The starting design is a 117-residue nanobody against an ester cyclase from a Gammaproteobacteria bacterium.

Target: MSDEQNLQRVADFFQAMTDRNFDYIESFLAPDHQFFFPLSPVPLNRDAHIGMNREFGVSIPDVTWQIDDQFVAGDKVVTRGSISGTHQGDFQGVPASGNAMNVKYINIVQLRDGLNINEWDSLDTLSFMQQLGAVPPPR

Starting nanobody: QVQLQESGGGLVQAGGSLRLSCAASGSISGIIYMGWYRQAPGKQRELVAVIFGKILHYADSVKGRFTISRDNAKNTVYLQMDSLRPEDTAVYYCNALILTRGFGEYWGQGTQVTVSS

This is the structural model for those sequences.
Amino acid sequence: MSDEQNLQRVADFFQAMTDRNFDYIESFLAPDHQFFFPLSPVPLNRDAHIGMNREFGVSIPDVTWQIDDQFVAGDKVVTRGSISGTHQGDFQGVPASGNAMNVKYINIVQLRDGLNINEWDSLDTLSFMQQLGAVPPPR
Amino acid sequence: QVQLQESGGGLVQAGGSLRLSCAASGSISGIIYMGWYRQAPGKQRELVAVIFGKILHYADSVKGRFTISRDNAKNTVYLQMDSLRPEDTAVYYCNALILTRGFGEYWGQGTQVTVSS
Repeated sequence: MSDEQNLQRVADFFQAMTDRNFDYIESFLAPDHQFFFPLSPVPLNRDAHIGMNREFGVSIPDVTWQIDDQFVAGDKVVTRGSISGTHQGDFQGVPASGNAMNVKYINIVQLRDGLNINEWDSLDTLSFMQQLGAVPPPR
Repeated sequence: QVQLQESGGGLVQAGGSLRLSCAASGSISGIIYMGWYRQAPGKQRELVAVIFGKILHYADSVKGRFTISRDNAKNTVYLQMDSLRPEDTAVYYCNALILTRGFGEYWGQGTQVTVSS
């Protein structure tokens, strides 16, 4: 796959997450996919990552992944952006708060033959939990 | 302060079963994950099982024999250990990422499991 094709496939992945297009999401993740999410003690496999994304969309039905910058580096695509939405359902044992959420992220997807084999998220986890109402804001 | 308290360890014959419990207490607004690690003498601590939301993860060495479960109302995680073998002998540690005024990782004091042949 060319750099341009890899870039487009990852851009489409973020659009699919916003659009809740699980047909694309499921087709893009390799069978041996691993997702490194900062609040998880272990990498999430393909099915676990898909399941968490479904749960996230139930909890935040208007969730949007905005892309602010994106580039290719070898077999990896780096995305910088923000996740926004309204916390309307329970998530990870945190009751719905009704709060608006806007959290910055940096994401790296490693591709093999146009499929996502490894993915890393970096986000401000304290701010994320504070915006969900799970952690009190600073005084 | 937040504390993790394990119970249920002991001596058991090979092929037997034990159920470990770990209760989190203190000023807790939520728990991100709970799980179990173990450490045999002279070995590094290794992950046994963890619950992260609806996701269950097991070390390959215990798949099909151990079952992790959680009672959210009691802030308690359980490890049902079946078909125990001598190589399961270790100190088992409860581990959790717990929401307080921020969030932090906590460890229990450990409970000894000894599997005799």

Numbering runs sequentially along each chain, without an antibody scheme. All structures and binding outcomes here are computed, not measured.

The nanobody sits on a largely hydrophobic surface of loops and helices. Its Tyr33, in CDR1, rests on target Pro41. In CDR2, Phe52 lies across target Phe37, Leu39, Ser40, Pro41, Leu44 and Gln92, with binder Val50, Ile55 and His57 nearby. In CDR3, Leu99 and Phe103 meet the target helix bearing Met129.

Each step mutates the baseline, the best design so far, and is compared with it.

## Step 1: Val50Leu and Lys54Tyr

What do these CDR2 mutations do to binding?

Result: Predicted binding is reduced.

Lys54 only grazes target Glu55, whereas Tyr54 packs there and hydrogen-bonds to the backbone of target Gly51 and Met52. But Leu50 gives up target Val42 to binder Leu47, Phe52 loses target Pro41, and Phe103 loses target Leu39 and Thr125. Disturbed central packing may outweigh the new bonds.

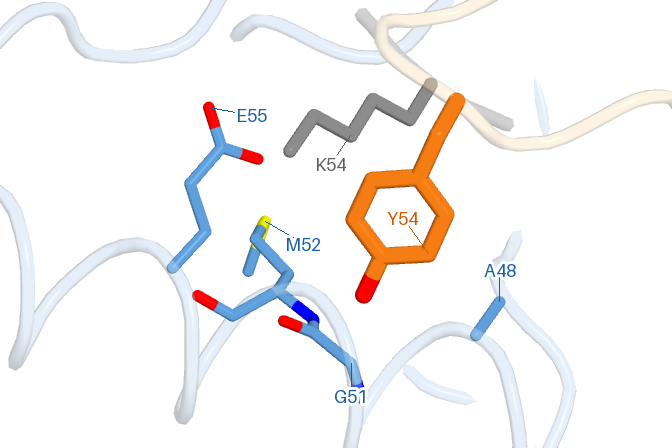
Lys54Tyr near target Gly51, Met52 and Glu55, with the old side chain gray, the new one orange and target residues blue. Each close-up shows one of several predicted models, with close polar atoms joined by dashes; the description keeps to bonds found in a majority of the models.

## Step 2: Gly53Ser and Leu99Tyr

How does this pair compare with the baseline?

Result: It is predicted to bind worse.

In CDR2, Ser53 adds a hydrogen bond to target Glu55. In CDR3, the larger Tyr99 leaves target Met129 for Leu126 and Val135. Binder Phe52 again slips off target Pro41, a possible source of the decline.

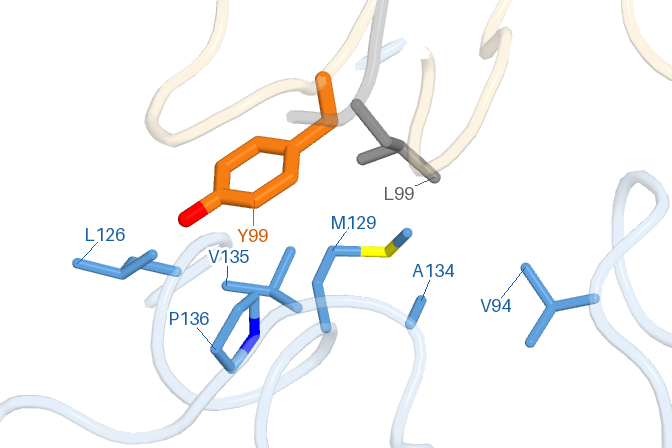
Leu99Tyr among target Leu126, Met129 and Val135.

## Step 3: Tyr33Val and Gly102Arg

Does this variant match, exceed or fall short of the baseline?

Result: Its predicted binding falls far short.

No reliable pose emerges. Valine lacks the ring that covered target Pro41, while arginine puts bulk and charge where a glycine skimmed target Val135. Either could be responsible.

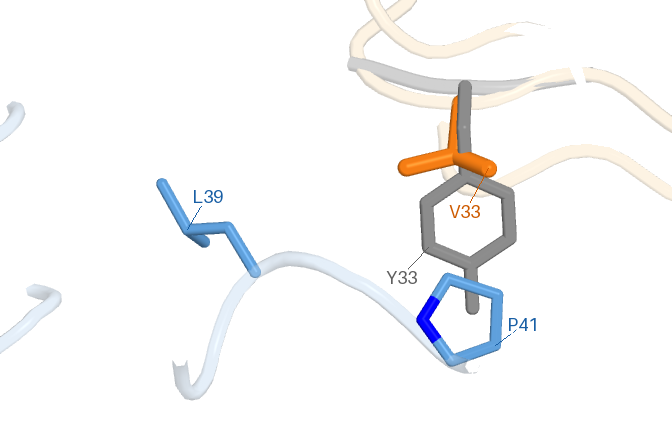
Tyr33Val beside target Leu39 and Pro41.

## Step 4: Tyr33Trp and His57Pro

How do these mutations look for binding?

Result: Unremarkable, with predicted binding about the same.

Trp33 keeps an aromatic face on target Pro41 and hydrogen-bonds to the backbone of target Leu39, although binder Phe52 loses that leucine. Pro57 meets target Val42 as histidine did. Gains and losses may cancel, and the baseline stays.

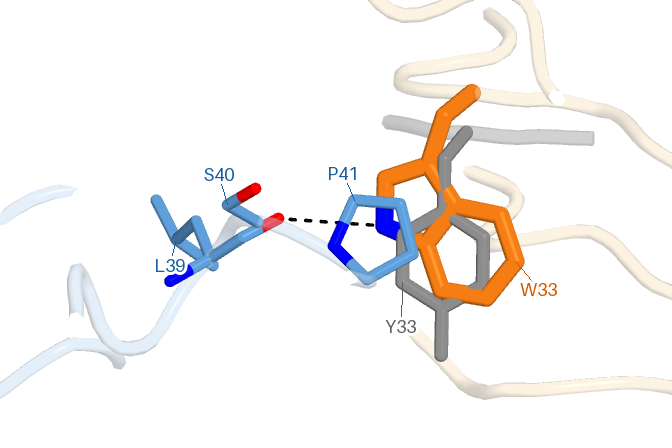
Tyr33Trp beside target Leu39, Ser40 and Pro41.

## Step 5: Tyr33Phe and Leu97His

Which way does binding move with this pair?

Result: Sharply downward, in the prediction.

The binder cannot be placed with confidence. Phe33 retains the ring that faced target Pro41 but drops the hydroxyl. His97 brings polarity to a CDR3 position that brushed the greasy target Leu39. Their effects cannot be separated.

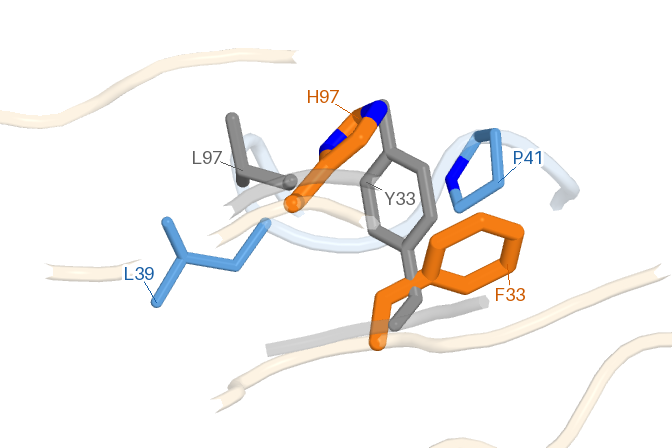
Tyr33Phe and Leu97His near target Leu39 and Pro41.

## Step 6: Ile32Val and Val50Pro

What is the consequence for binding?

Result: Predicted binding is greatly reduced.

Again the pose is uncertain. Val32 shortens a side chain that only just reached target Leu39 and Met129. Pro50 replaces the valine against target Pro41 and Val42 and removes a backbone NH, which could distort the strand leading into CDR2.

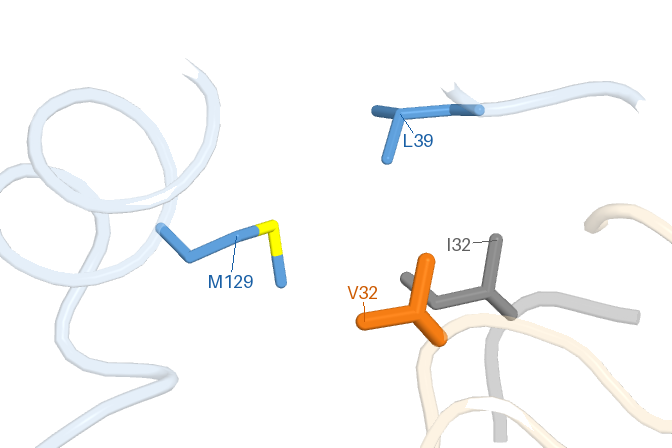
Ile32Val near target Leu39 and Met129.

## Step 7: Arg101Ile and Gly102Ile

How do these CDR3 isoleucines compare with the baseline?

Result: The variant is expected to bind worse.

Arg101 sat near target Arg139, so replacing it removes a like-charge pairing. Yet Ile101 only brushes target Val135, and Ile102 finds no lasting partner. Binder Lys54 gains contact with target Glu55, but the loss of a flexible glycine may matter more.

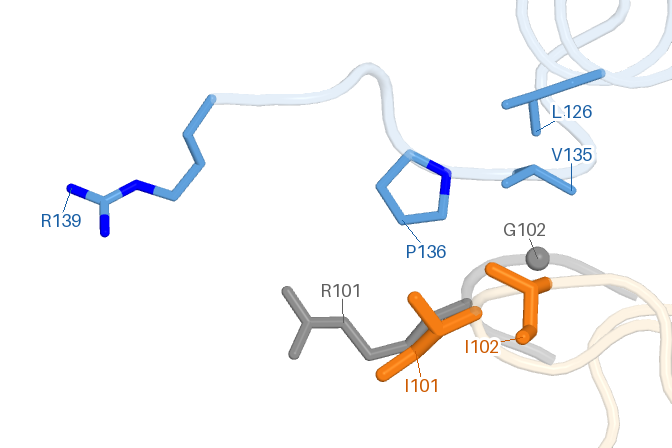
Arg101Ile and Gly102Ile near target Val135 and Arg139.

## Step 8: Gly30Leu and Ile55Val

Does this pair match, exceed or fall short of the baseline?

Result: It exceeds the baseline in predicted binding.

Gly30 had no stable partner, while Leu30 extends CDR1 onto target Gly93. In CDR2, Val55 keeps target Leu44 and gives up Ala48. The added packing is a plausible explanation, though neither mutation is tested alone. Both enter the new baseline.

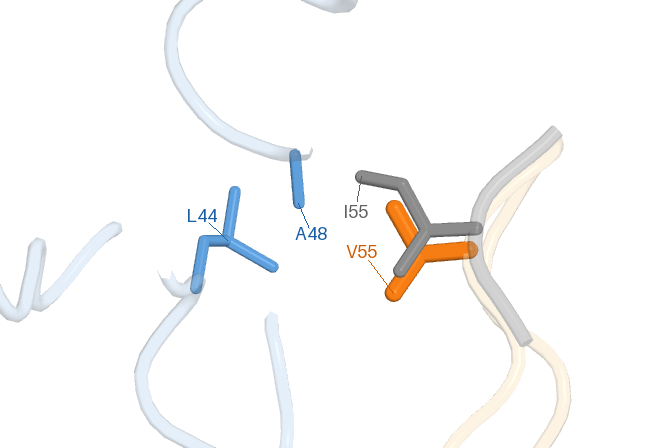
Ile55Val beside target Leu44 and Ala48.

## Step 9: Ile28Tyr and Arg101Asn

How does binding look with these mutations?

Result: Essentially unchanged, by prediction.

Tyr28 skims target Pro137, just as isoleucine did. Asn101 sheds both the repulsion and the packing with target Arg139, and lightly touches target Leu126, Pro136 and Pro137. That may be an even trade, and neither mutation is kept.

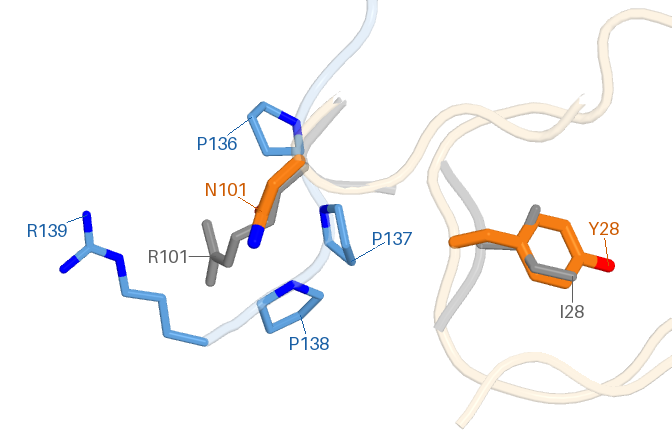
Arg101Asn and Ile28Tyr near target Pro136, Pro137 and Arg139.

## Step 10: Leu30Ile and His57Tyr

In which direction does binding move?

Result: Predicted binding stays roughly flat.

Ile30 packs against target Val94 instead of Gly93, and Tyr57 preserves the contact with target Val42. Both positions appear to allow some variety in shape. The baseline is unchanged.

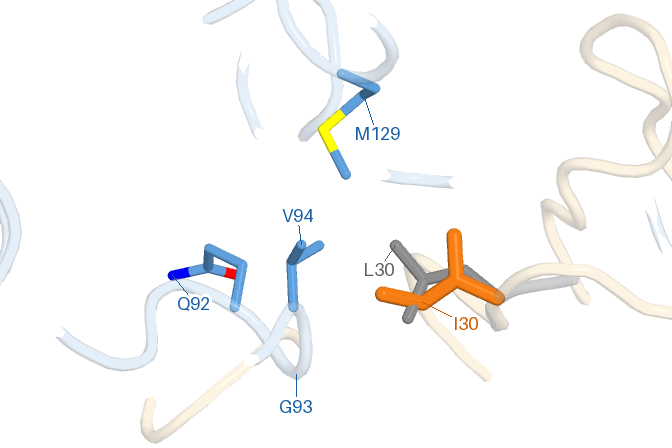
Leu30Ile beside target Gly93 and Val94.

## Step 11: Leu97Val and Thr100Leu

What do these CDR3 mutations do to binding?

Result: They greatly reduce predicted binding.

Val97 loses leucine's light touch on target Leu39. Leu100 grazes target Pro136 but no longer Pro137, and binder Arg101 moves away from target Arg139. These small changes do not explain so large a drop.

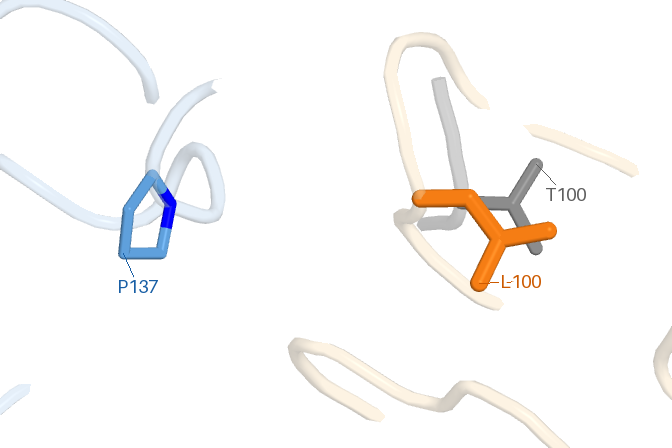
Thr100Leu near target Pro137.

## Step 12: Leu30Glu and Tyr33Glu

How does this variant compare with the baseline?

Result: It is predicted to bind far worse.

There is no dependable pose. The original side chains lay against target Gly93 and Pro41, neither of which offers a compensating charge. Burying carboxylates there would probably be costly.

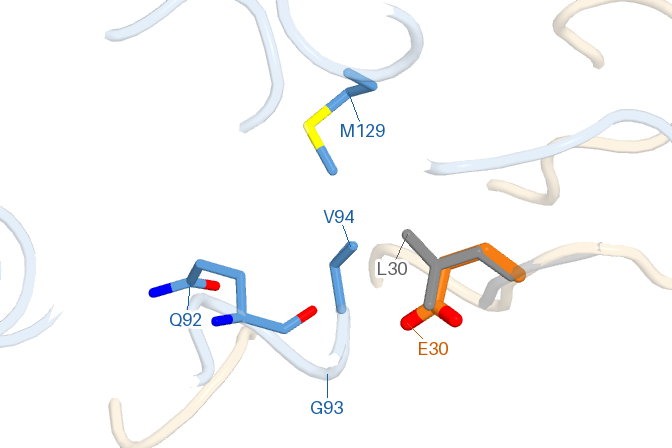
Leu30Glu near target Gly93 and Val94, with the variant laid onto the earlier design's pose.

## Step 13: Ile28Trp and Ser29Asp

Does this CDR1 pair match, exceed or fall short of the baseline?

Result: It falls short in predicted binding.

Ser29 hydrogen-bonded to the backbone of target Val135 and packed on Pro136, but Asp29 merely skirts that stretch. Trp28 finds no regular partner, and binder Phe103 loses target Met129. A charge may fit poorly against this nonpolar loop.

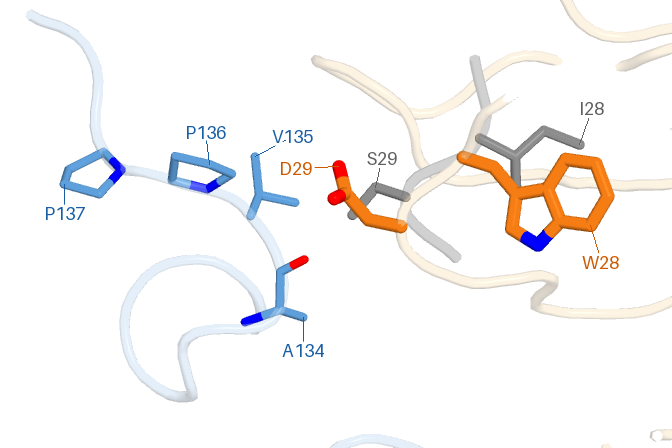
Ser29Asp and Ile28Trp near target Val135, Pro136 and Pro137.

## Step 14: Ser29Ala and Leu30Val

How do these mutations look for binding?

Result: Promising, as predicted binding improves.

Ala29 gives up serine's hydrogen bond but packs against both target Val135 and Pro136. Val30 shifts from target Gly93 to Met129, which binder Phe103 releases. Binder Arg101 also leaves target Arg139, though that happened in steps 11 and 13 without a gain. Small hydrophobic side chains seem to fit this edge, and both join the baseline.

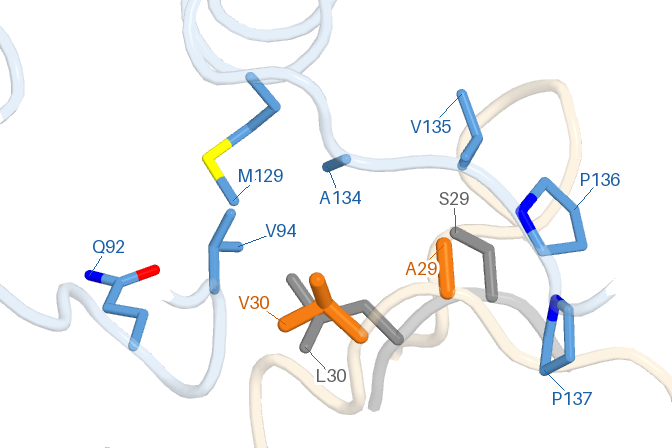
Leu30Val and Ser29Ala near target Met129, Val135 and Pro136.

## Step 15: Ile28Val and Lys54Tyr

Which way does this pair move binding?

Result: Downward, according to the prediction.

Val28 loses isoleucine's faint contact with target Pro136 and Pro137. Tyr54 reaches target Glu55, where lysine had no lasting contact, but lacks the hydrogen bonds of step 1. The contacts give no clear cause, although both variants containing Tyr54 decline.

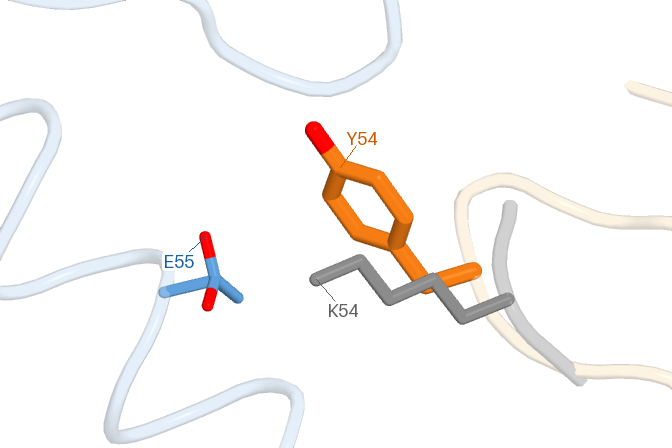
Lys54Tyr beside target Glu55.

## Step 16: Tyr33Trp and Leu97Ile

What is the binding consequence of this pair?

Result: Predicted binding is much weaker.

Trp33 repeats its step 4 contacts, and Ile97 brushes target Leu39 as leucine did. However, binder Phe52 loses target Leu39, Pro41 and Leu44. Since Trp33 was tolerated earlier, suspicion falls on Ile97 or the combination, though the baseline has also changed.

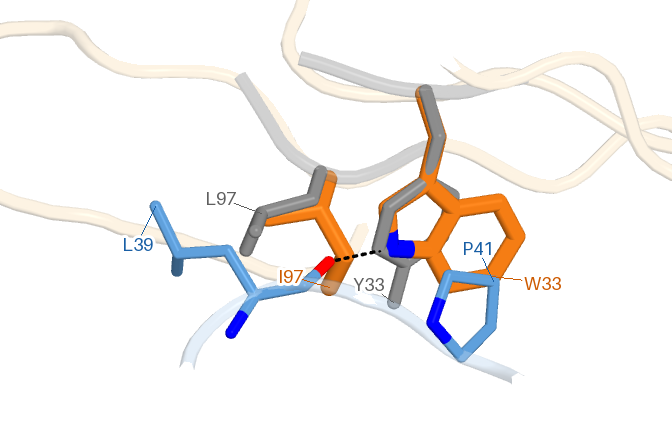
Tyr33Trp and Leu97Ile near target Leu39 and Pro41.

## Step 17: Ala29Ser and Val30Arg

How does this variant compare with the baseline?

Result: It is expected to bind worse.

Ser29 and Arg30 hydrogen-bond to the backbone of target Ala134 and Gln92, respectively, and Arg30 packs on target Val94. In exchange, their packing on target Val135, Pro136 and Met129 disappears, and binder Arg101 returns near target Arg139. The polar contacts apparently do not repay those costs.

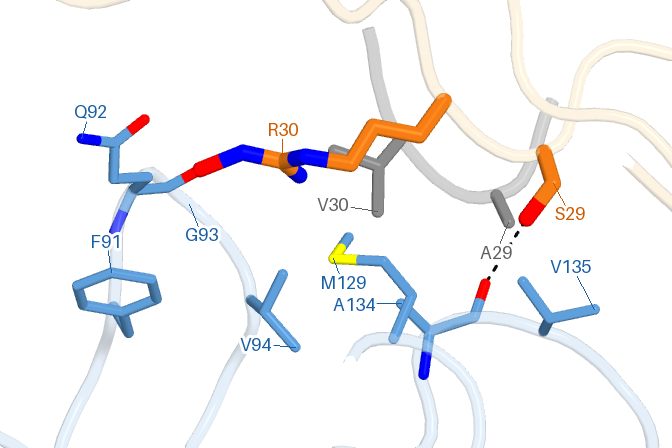
Val30Arg and Ala29Ser near target Gln92, Val94, Met129 and Ala134.

## Step 18: Ser27Phe and Tyr33Leu

Does this pair match, exceed or fall short of the baseline?

Result: It falls far short in predicted binding.

No convincing pose is found. Phe27 adds bulk where serine skimmed target Pro136 and Pro137. Leu33 is hydrophobic but offers target Pro41 no flat ring, echoing the other nonaromatic replacements.

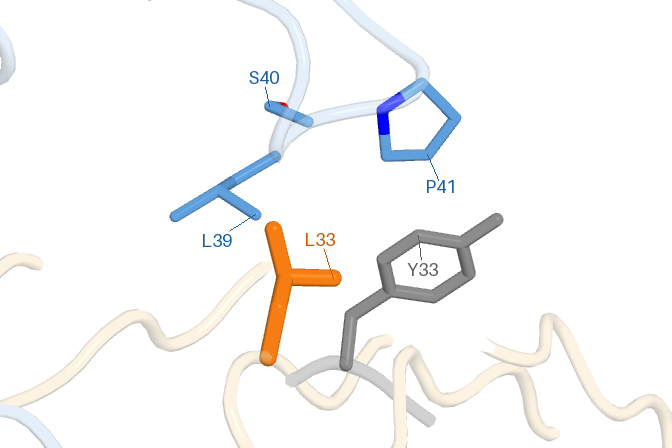
Tyr33Leu beside target Leu39, Ser40 and Pro41.

## The final design

The best design comes from step 14 and carries Ser29Ala, Gly30Val and Ile55Val. It has a confidently modelled interface and is predicted to bind far better than the start.

Final nanobody: QVQLQESGGGLVQAGGSLRLSCAASGSIAVIIYMGWYRQAPGKQRELVAVIFGKVLHYADSVKGRFTISRDNAKNTVYLQMDSLRPEDTAVYYCNALILTRGFGEYWGQGTQVTVSS

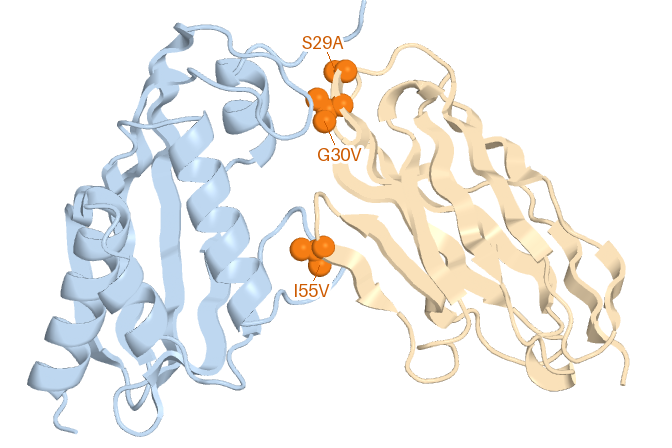
The final complex, with the target pale blue, the binder pale orange and side chains that differ from the start as orange spheres.

## What this target wants

The predictions favor aromatic packing on the target loop from Phe37 to Leu44. Binder Phe52 spans it, supported by Ile32, Val50, Val55 and His57, while Tyr33 covers target Pro41. Only tryptophan ever stands in for that tyrosine without a loss, suggesting a need for a ring with a hydrogen-bond donor. Position 57 is more permissive, with proline and tyrosine both tolerated.

On the target helix, binder Leu99 and Val30 meet Met129, and Phe103 covers Thr125 and Leu126. Small nonpolar residues are favored at binder positions 29 and 30, with Ala29 against target Val135 and Pro136.

The predictions argue against charges at 29, 30 and 33, replacing Gly102, and changing Leu97, whose variants all fare far worse despite its slight contact. Since mutations come in pairs, these individual assignments remain inferences. Most consistently, they discourage trading hydrophobic packing for extra hydrogen bonds.